# Shaping a nanobody against a Paenibacillus cytochrome c

The binder, a nanobody, covers a helical stretch and neighboring loops on a cytochrome c from Paenibacillus, a surface that mixes charged, polar and hydrophobic side chains. All complexes here are computer models, and every binding outcome is a prediction drawn from them rather than a measurement.

Target sequence, possibly one domain of the protein: MTGIVLIIAAVLTGCGSSTPLDGPEDVMRIYRTSCLSCHGTELQGRVGEQTNLQQVGNRLSEEDIRTRIEQGGDIMPDFKSKLKPEEIEALAAWLADKH

Starting nanobody: QVQLQESGGGLVQPGGSLRLSCAASGRTDNVLAISWFRQAPGKEREFVATANVAIGYKFYADSVQGRFTVSRDNAKNTVYLQMNSLKPEDTAVYYCAIIREEEGGVAHEYWGQGTQVTVSS

Backbone model:
């Protein structure tokens, strides 16, 4: 009676990025010049909890993020006149992947 | 590297004014943001004010809005915090911070050692 021992090789490749600023370089440049003063060098937020973006994709859709960047909010300036639409779209797409 | 040294703190009566200075030395080009934070005894450090250099936007904590003004004198490499109508709850150590873009597109945050502001009659 030979028991078959199933060795389950865990093929879970957990890719935990330790750097939150992992987007395309052109998007990262815009983030640094336009967003970083309030949202921080690691998306952690500098102005209070509402400026933390580290998991923003869990709370807002890409379209919600895009609208927030375009129109601003209570404490956030609008960027419709300061950034091109395609730049705002690229920022929103990048941020929407933050879980 | 950047070194920041705050000055201008002290003892002031309620309703008084102080102007804090933050002298920057070393590599002072490519500044992305200038900011002030404060820490009262037994509390966590809290945000006071920031100015985004590229887009010119300034933002203030609700508790200081209308009383404090952040500014920068590029010629002197100096950041200021003008504090008017001071209240006892403004008592704290005030820290200057800047964020500078390094070569390779990395942003790095630099902090001063702090200056004490005490508002008491």
């Amino acid at each position: 009676m030979t028991g078959i021992v199933l060795i389950i090789a865990a093929v879970l490749t957990g890719c935990g990025s330790s750097t939150p600023l992992d987007g395309p370089e052109d998007v990262m440049r815009i983030y640094r010049t336009s967003c970083l003063s309030c949202h921080g060098t690691e998306l952690q937020g500098r102005v209070g909890e509402q400026t933390n973006l580290q998991q923003v994709g869990n709370r807002l859709s890409e379209e919600d993020i895009r609208t927030r960047i375009e129109q601003g909010g209570d404490i956030m300036p609008d960027f419709k006149s300061k950034l091109k639409p395609e730049e705002i779209e690229a920022l929103a797409a990048w941020l929407a992947d933050k879980h | 590297q950047v070194q920041l040294q705050e000055s201008g703190g002290g003892l002031v009566q309620p309703g008084g004014s102080l102007r804090l200075s933050c002298a920057a030395s070393g590599r002072t080009d490519n500044v992305l943001a200038i900011s002030w934070f404060r820490q009262a005894p037994g509390k966590e450090r809290e945000f006071v004010a920031t100015a985004n250099v590229a887009i010119g936007y300034k933002f203030y904590a609700d508790s200081v809005q209308g009383r404090f003004t952040v500014s920068r004198d590029n010629a002197k490499n100096t950041v200021y915090l003008q504090m008017n109508s001071l209240k006892p709850e403004d008592t704290a150590v005030y820290y200057c911070a800047i964020i500078r873009e390094e070569e390779g597109g990395v942003a790095h945050e630099y902090w001063g050692q702090g200056t004490q502001v005490t508002v008491s009659s």

Numbering runs sequentially along each chain, without an antibody scheme. In the starting complex, the target's helical stretch R32–C38 meets all three CDRs. Its loop residues T41, R46 and V47 face CDR1, CDR3 and the framework, while I75, P77 and F79 lie by CDR2.

Edits always refer to the binder. Each variant is made from and compared with the reference, the best design up to that point.

## 1. A54→I, Y57→F and H108→P

With A54→I and Y57→F in CDR2 and H108→P in CDR3, predicted binding is weaker. Binder residue 54 still touches target T33, F57 sits closer against target P77, and neither residue at 108 makes a lasting contact. The binder's V106 gains target R32, L36 and T41, but its framework F37 and F47 lose target R46. That loss may outweigh the gains, though no single edit can be blamed.

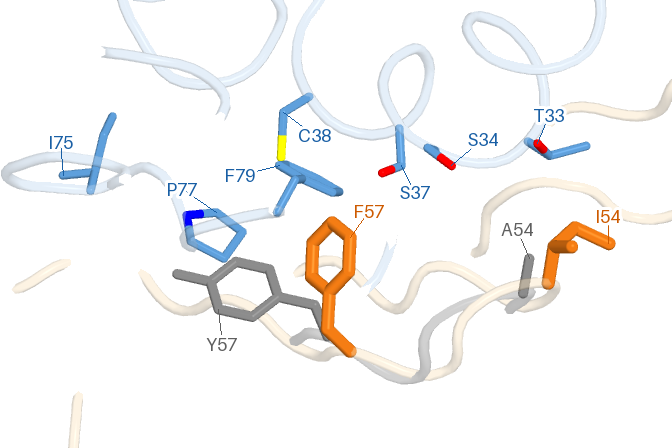
Y57→F and A54→I near target T33 and P77, with old side chains in gray, new ones in orange and target residues in blue. These views use one predicted model apiece and draw its polar contacts as dashes; the discussion ignores those that don't recur across predictions.

## 2. T50→H, I99→D and E101→Y

Combining T50→H in CDR2 with I99→D and E101→Y in CDR3 makes predicted binding much weaker. Binder H50 adds a hydrogen bond to target S37, and D99 forms a salt bridge with target R46 while giving up T41. However, binder Y101 cannot keep the salt bridge to target R32, and binder S35, F37 and F47 all lose R46. One new charge pair seems a poor exchange for these contacts.

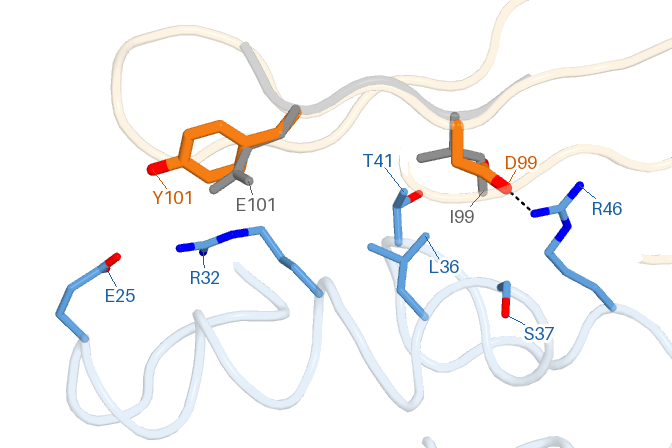
I99→D and E101→Y with target R32, L36, T41 and R46.

## 3. L32→R, N52→S and Y57→L

The variant carrying L32→R in CDR1 and N52→S and Y57→L in CDR2 is predicted to bind worse. The new arginine only grazes the target's own R32. Binder S52 keeps the hydrogen bond to the target's T33 backbone but loses S37, whose backbone binder T50 picks up. Binder L57 rests on target P77, while binder F47 loses target R46 and binder I55 loses target F79. The cost could come from any of the edits.

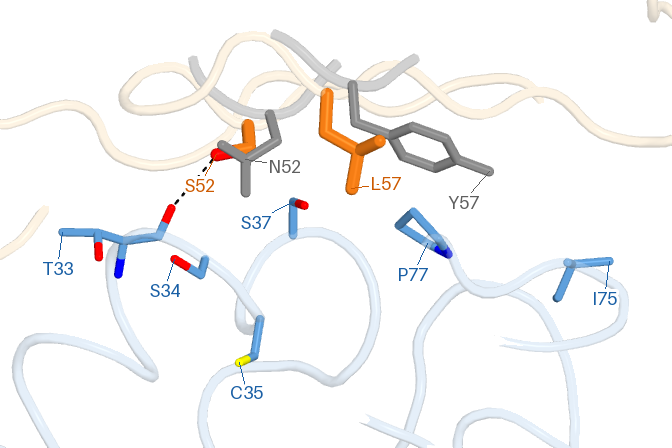
N52→S and Y57→L near target T33, S37 and P77.

## 4. I55→P

I55→P alone, in CDR2, gives far weaker predicted binding. The isoleucine lies against target F79, whereas proline holds no lasting contact. Binder Y57 takes over F79, but binder A54 leaves target T33 and N52 fits less closely against target S37. Proline restricts the backbone and lacks an amide hydrogen, so it probably distorts the loop as well.

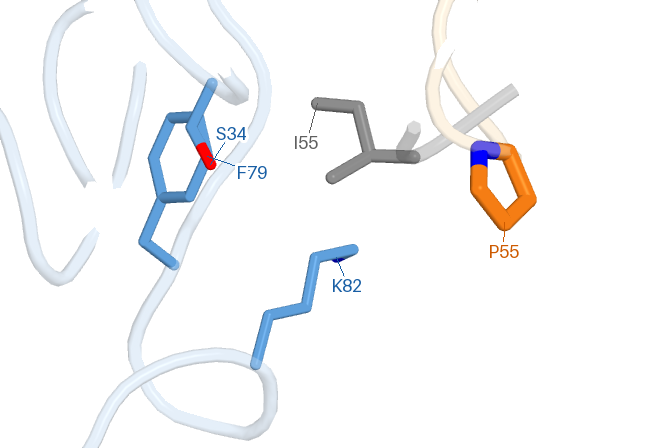
I55→P beside target S34, F79 and K82.

## 5. N52→F

After N52→F, the nanobody is predicted to bind much worse. In the reference, this CDR2 asparagine hydrogen-bonds to the target's T33 backbone and to S37. The variant cannot be placed reliably, so its contacts are unknown. A phenyl ring can make neither bond and is probably too bulky this close to the helix.

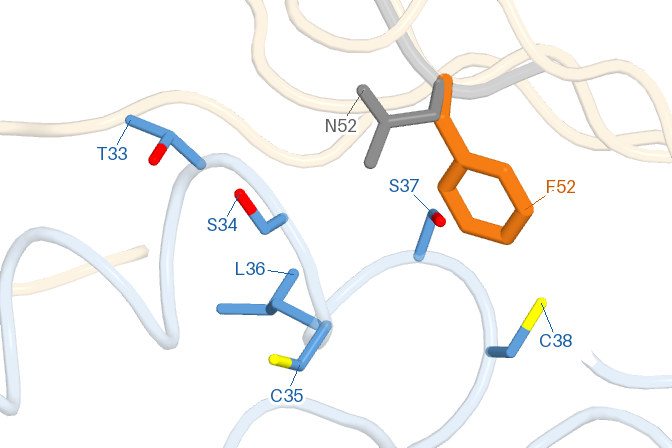
N52→F laid onto the reference pose, with target T33 through C38.

## 6. A33→Y, N52→S and Y57→L

Predicted binding is far weaker with A33→Y in CDR1 alongside N52→S and Y57→L, and the model finds no trustworthy arrangement. Variant 3 shares the last two edits and still yields a defined complex. Suspicion therefore falls on the tyrosine, which replaces a small alanine pressed against target S37, although this edit is not tested alone.

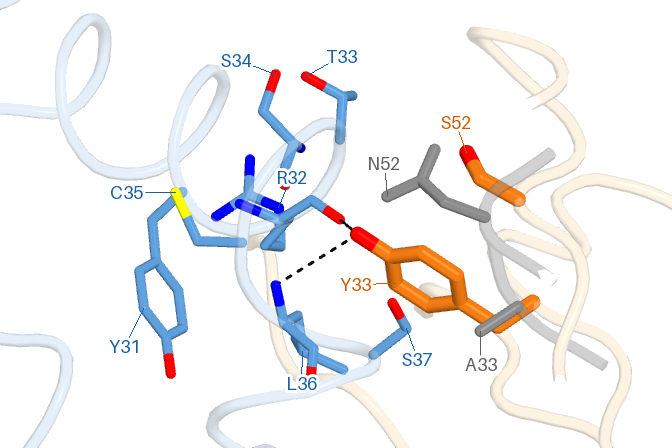
A33→Y and N52→S near target R32, T33, L36 and S37.

## 7. G105→A

G105→A in CDR3 leaves predicted binding essentially unchanged. The glycine's backbone hydrogen-bonds to target R32, while alanine only brushes target E25 and R32. That bond appears dispensable.

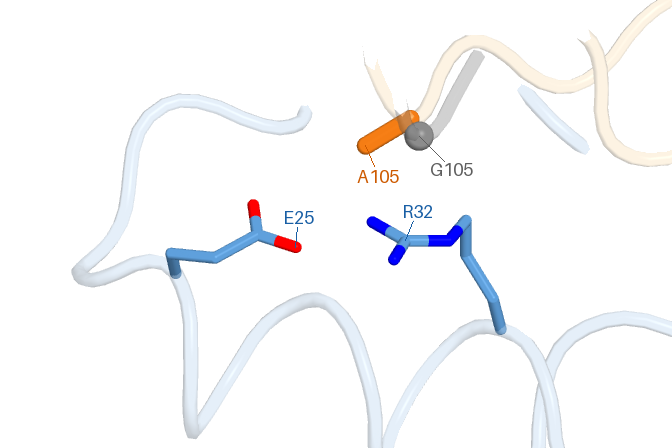
G105→A beside target E25 and R32.

## 8. F59→V

With F59→V in CDR2, predicted binding is stronger, and this variant becomes the reference. Phenylalanine makes only glancing contact with target I75, but valine nestles among target C38, V47 and I75. Binder T50 also gains a hydrogen bond to the target's S37 backbone, though binder I55 loosens from target F79. The compact, branched side chain probably fits this hydrophobic patch better than the ring, letting nearby residues settle closer.

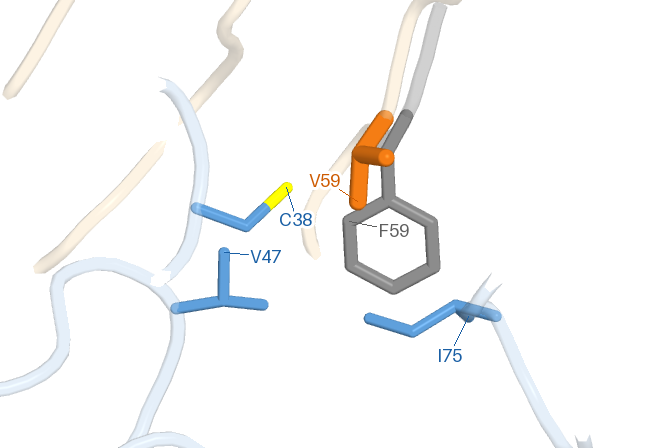
F59→V with target C38, V47 and I75.

## 9. T50→P, N52→K and I55→G

Three CDR2 edits, T50→P, N52→K and I55→G, give a variant predicted to bind far worse. No dependable complex emerges. In the reference, binder T50 and N52 together hydrogen-bond to target T33, S37 and R46, and I55 lightly touches target S34 and F79. Replacing both polar residues plausibly dismantles this network, but the three effects cannot be separated.

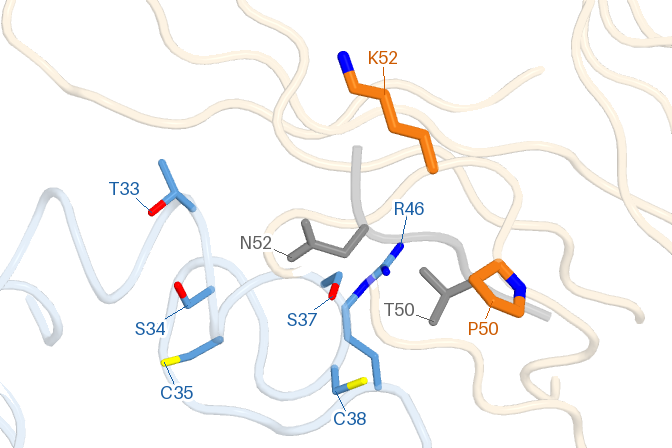
N52→K and T50→P laid onto the reference pose, near target T33, S37 and R46.

## 10. I99→Q

The single CDR3 edit I99→Q weakens predicted binding. Isoleucine spans target L36, T41 and R46. Glutamine keeps L36 and R46 and adds a hydrogen bond to the arginine, but loses T41. Binder F47 also loses R46, and binder T50 loses both its hydrogen bonds, despite added contacts at binder L32 and I55. As with aspartate in variant 2, a polar residue here seems to engage R46 at the expense of its other partners.

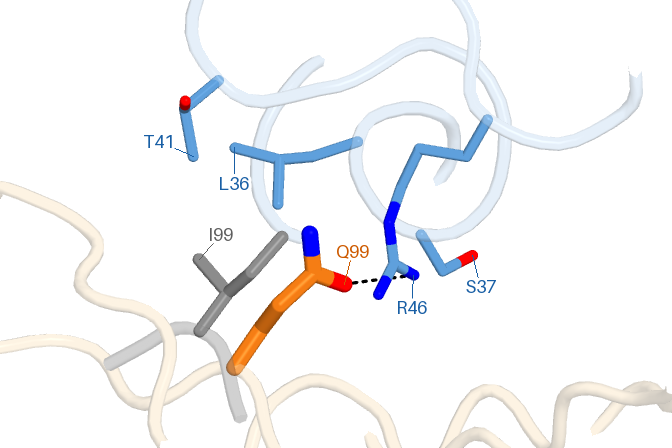
I99→Q with target L36, S37, T41 and R46.

## 11. G105→N

Predicted binding stays about level with G105→N. Asparagine keeps the backbone hydrogen bond to target R32 and adds a hydrogen bond to target E25, and binder I55 regains target F79. These additions bring no evident benefit, perhaps because water competes well for polar groups near the edge of an interface.

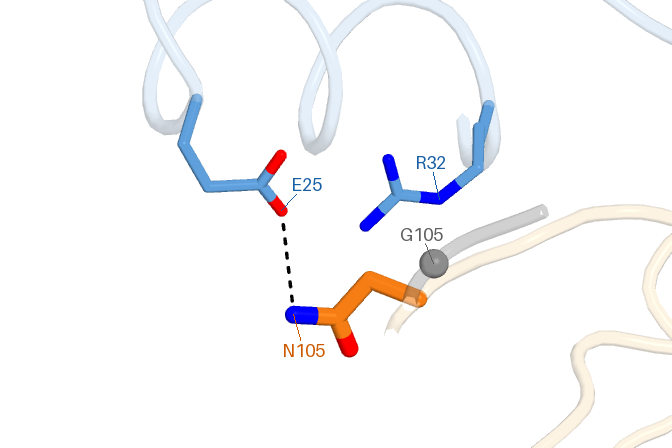
G105→N beside target E25 and R32.

## 12. L32→N, E101→Y and A107→L

Together, L32→N in CDR1 and E101→Y and A107→L in CDR3 make predicted binding much weaker, with no reliable placement on the target. In the reference, binder L32 and E101 both touch target R32, the glutamate through a salt bridge, and binder A107 skims target L36 and T41. E101→Y also appears in variant 2, which hints that the charge matters without proving it.

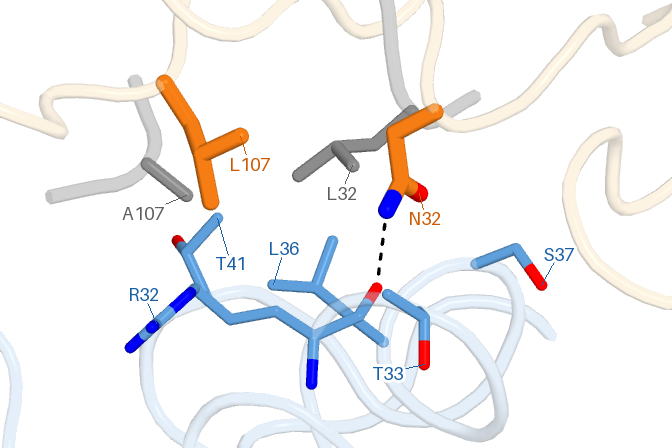
L32→N and A107→L near target R32, L36 and T41.

## 13. A51→G, I55→L and V59→I

The CDR2 combination A51→G, I55→L and V59→I is predicted to bind better, and all three edits carry forward in the new reference. Binder residue 51 remains only lightly in touch with target S37. Binder L55 makes full contact with target S34 and F79, while I59 keeps target C38 and I75 and trades V47 for P77. Binder Y57 exchanges a hydrogen bond to the target's I75 backbone for bonds to S37 and the S34 backbone. A closer fit across the loop may explain the gain, which belongs to the edits as a group.

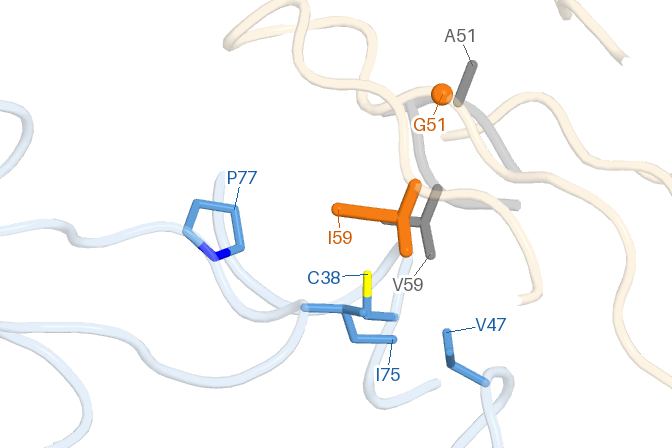
V59→I and A51→G with target C38, V47, I75 and P77.

## 14. A33→G, I59→Y and E109→Q

With A33→G in CDR1, I59→Y in CDR2 and E109→Q in CDR3, the nanobody is predicted to bind far worse, and its position becomes uncertain. Glycine removes the methyl group facing target S37, tyrosine returns a ring to the patch at target C38 and I75, and glutamine removes the charge paired with target R46. Each is a plausible cause.

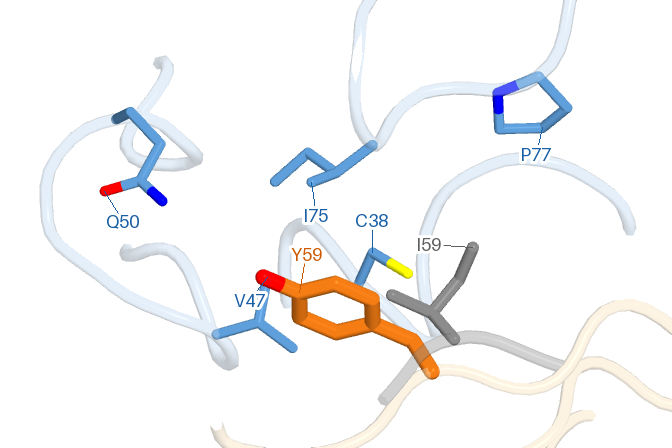
I59→Y near target C38, V47, I75 and P77.

## 15. G105→R

G105→R makes no appreciable difference to predicted binding. The backbone hydrogen bond to target R32 gives way to a salt bridge with target E25, and the new positive charge sits close to R32. Attraction and repulsion may cancel, but the similar results with alanine and asparagine suggest a generally tolerant position.

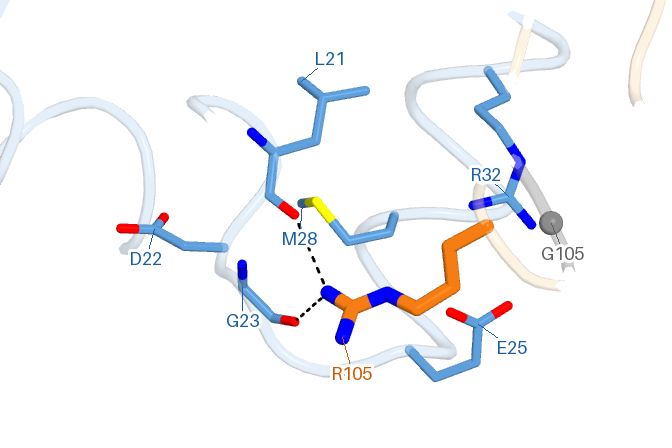
G105→R with target E25, M28 and R32.

## 16. S35→V, I59→L and G105→E

Predicted binding is much weaker when S35→V in CDR1 accompanies I59→L and G105→E. Binder V35 cannot make serine's hydrogen bond to target R46, and L59 keeps target C38 but loses I75 and P77. Binder T50 loses both hydrogen bonds, and binder I99 loses target T41. Binder E105 forms salt bridges with target R29 and R32, although it lies near the like-charged E25. Given the tolerance at 105, the other two edits are the likelier causes.

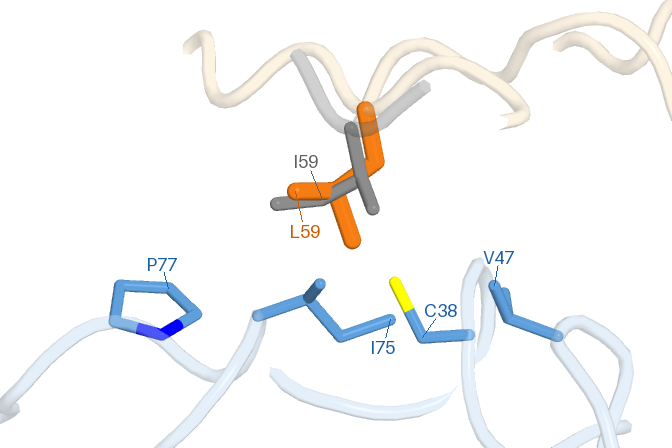
I59→L with target C38, V47, I75 and P77.

## 17. L32→I, L55→M and A107→P

One edit in each CDR, L32→I, L55→M and A107→P, yields weaker predicted binding. Binder I32 still touches target R32, M55 adds target K82 to S34 and F79, and P107 lies closer against target R32, L36 and T41. Only the contact between binder A54 and target T33 disappears, so the contacts do not readily explain the result.

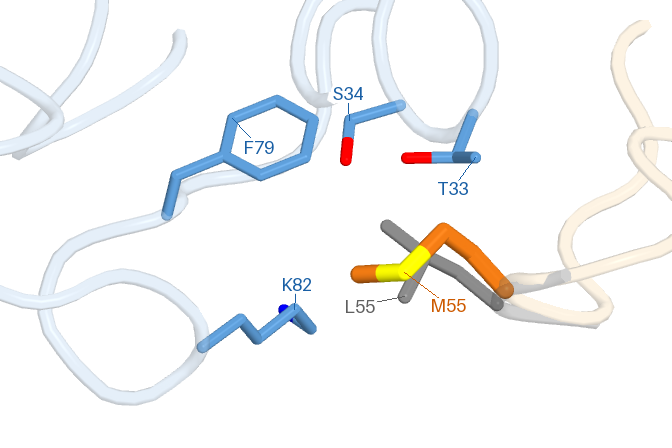
L55→M with target T33, S34, F79 and K82.

## The final design and what the target wants

The best design is variant 13, which differs from the start by A51→G, I55→L and F59→I, the last by way of valine. Its modeled interface is confident, and it is predicted to bind better than the starting nanobody.

Final nanobody: QVQLQESGGGLVQPGGSLRLSCAASGRTDNVLAISWFRQAPGKEREFVATGNVALGYKIYADSVQGRFTVSRDNAKNTVYLQMNSLKPEDTAVYYCAIIREEEGGVAHEYWGQGTQVTVSS

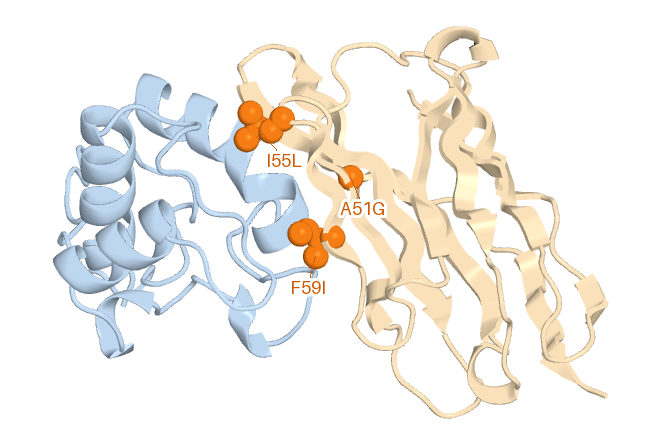
The final complex, with the target in pale blue, the binder in pale orange and side chains that differ from the start as orange spheres.

Against the target's helix, the predictions favor small residues and compact hydrogen-bonding groups: binder A33, T50 and N52 around target T33 and S37, joined by the hydroxyl of binder Y57. A bulky ring at 52 is strongly disfavored, and probably at 33 too.

On the hydrophobic side, they favor valine or isoleucine at binder position 59, facing target C38 and I75, and leucine or isoleucine at 55, beside target F79. Avoid proline at 55. Tyrosine and leucine at 59 look doubtful, though each is tested only with other edits.

Around target R46, the predictions favor keeping the whole set of binder partners: polar S35 and T50, acidic E109, aromatic F37 and F47, and hydrophobic I99, which should not be traded for a polar residue. Target R32 appears to suit an acidic partner at binder position 101. Binder position 105 accepts small, polar or positive side chains without predicted gain. Overall, the predictions favor a close CDR2 fit that preserves these networks over extra contacts that disturb them.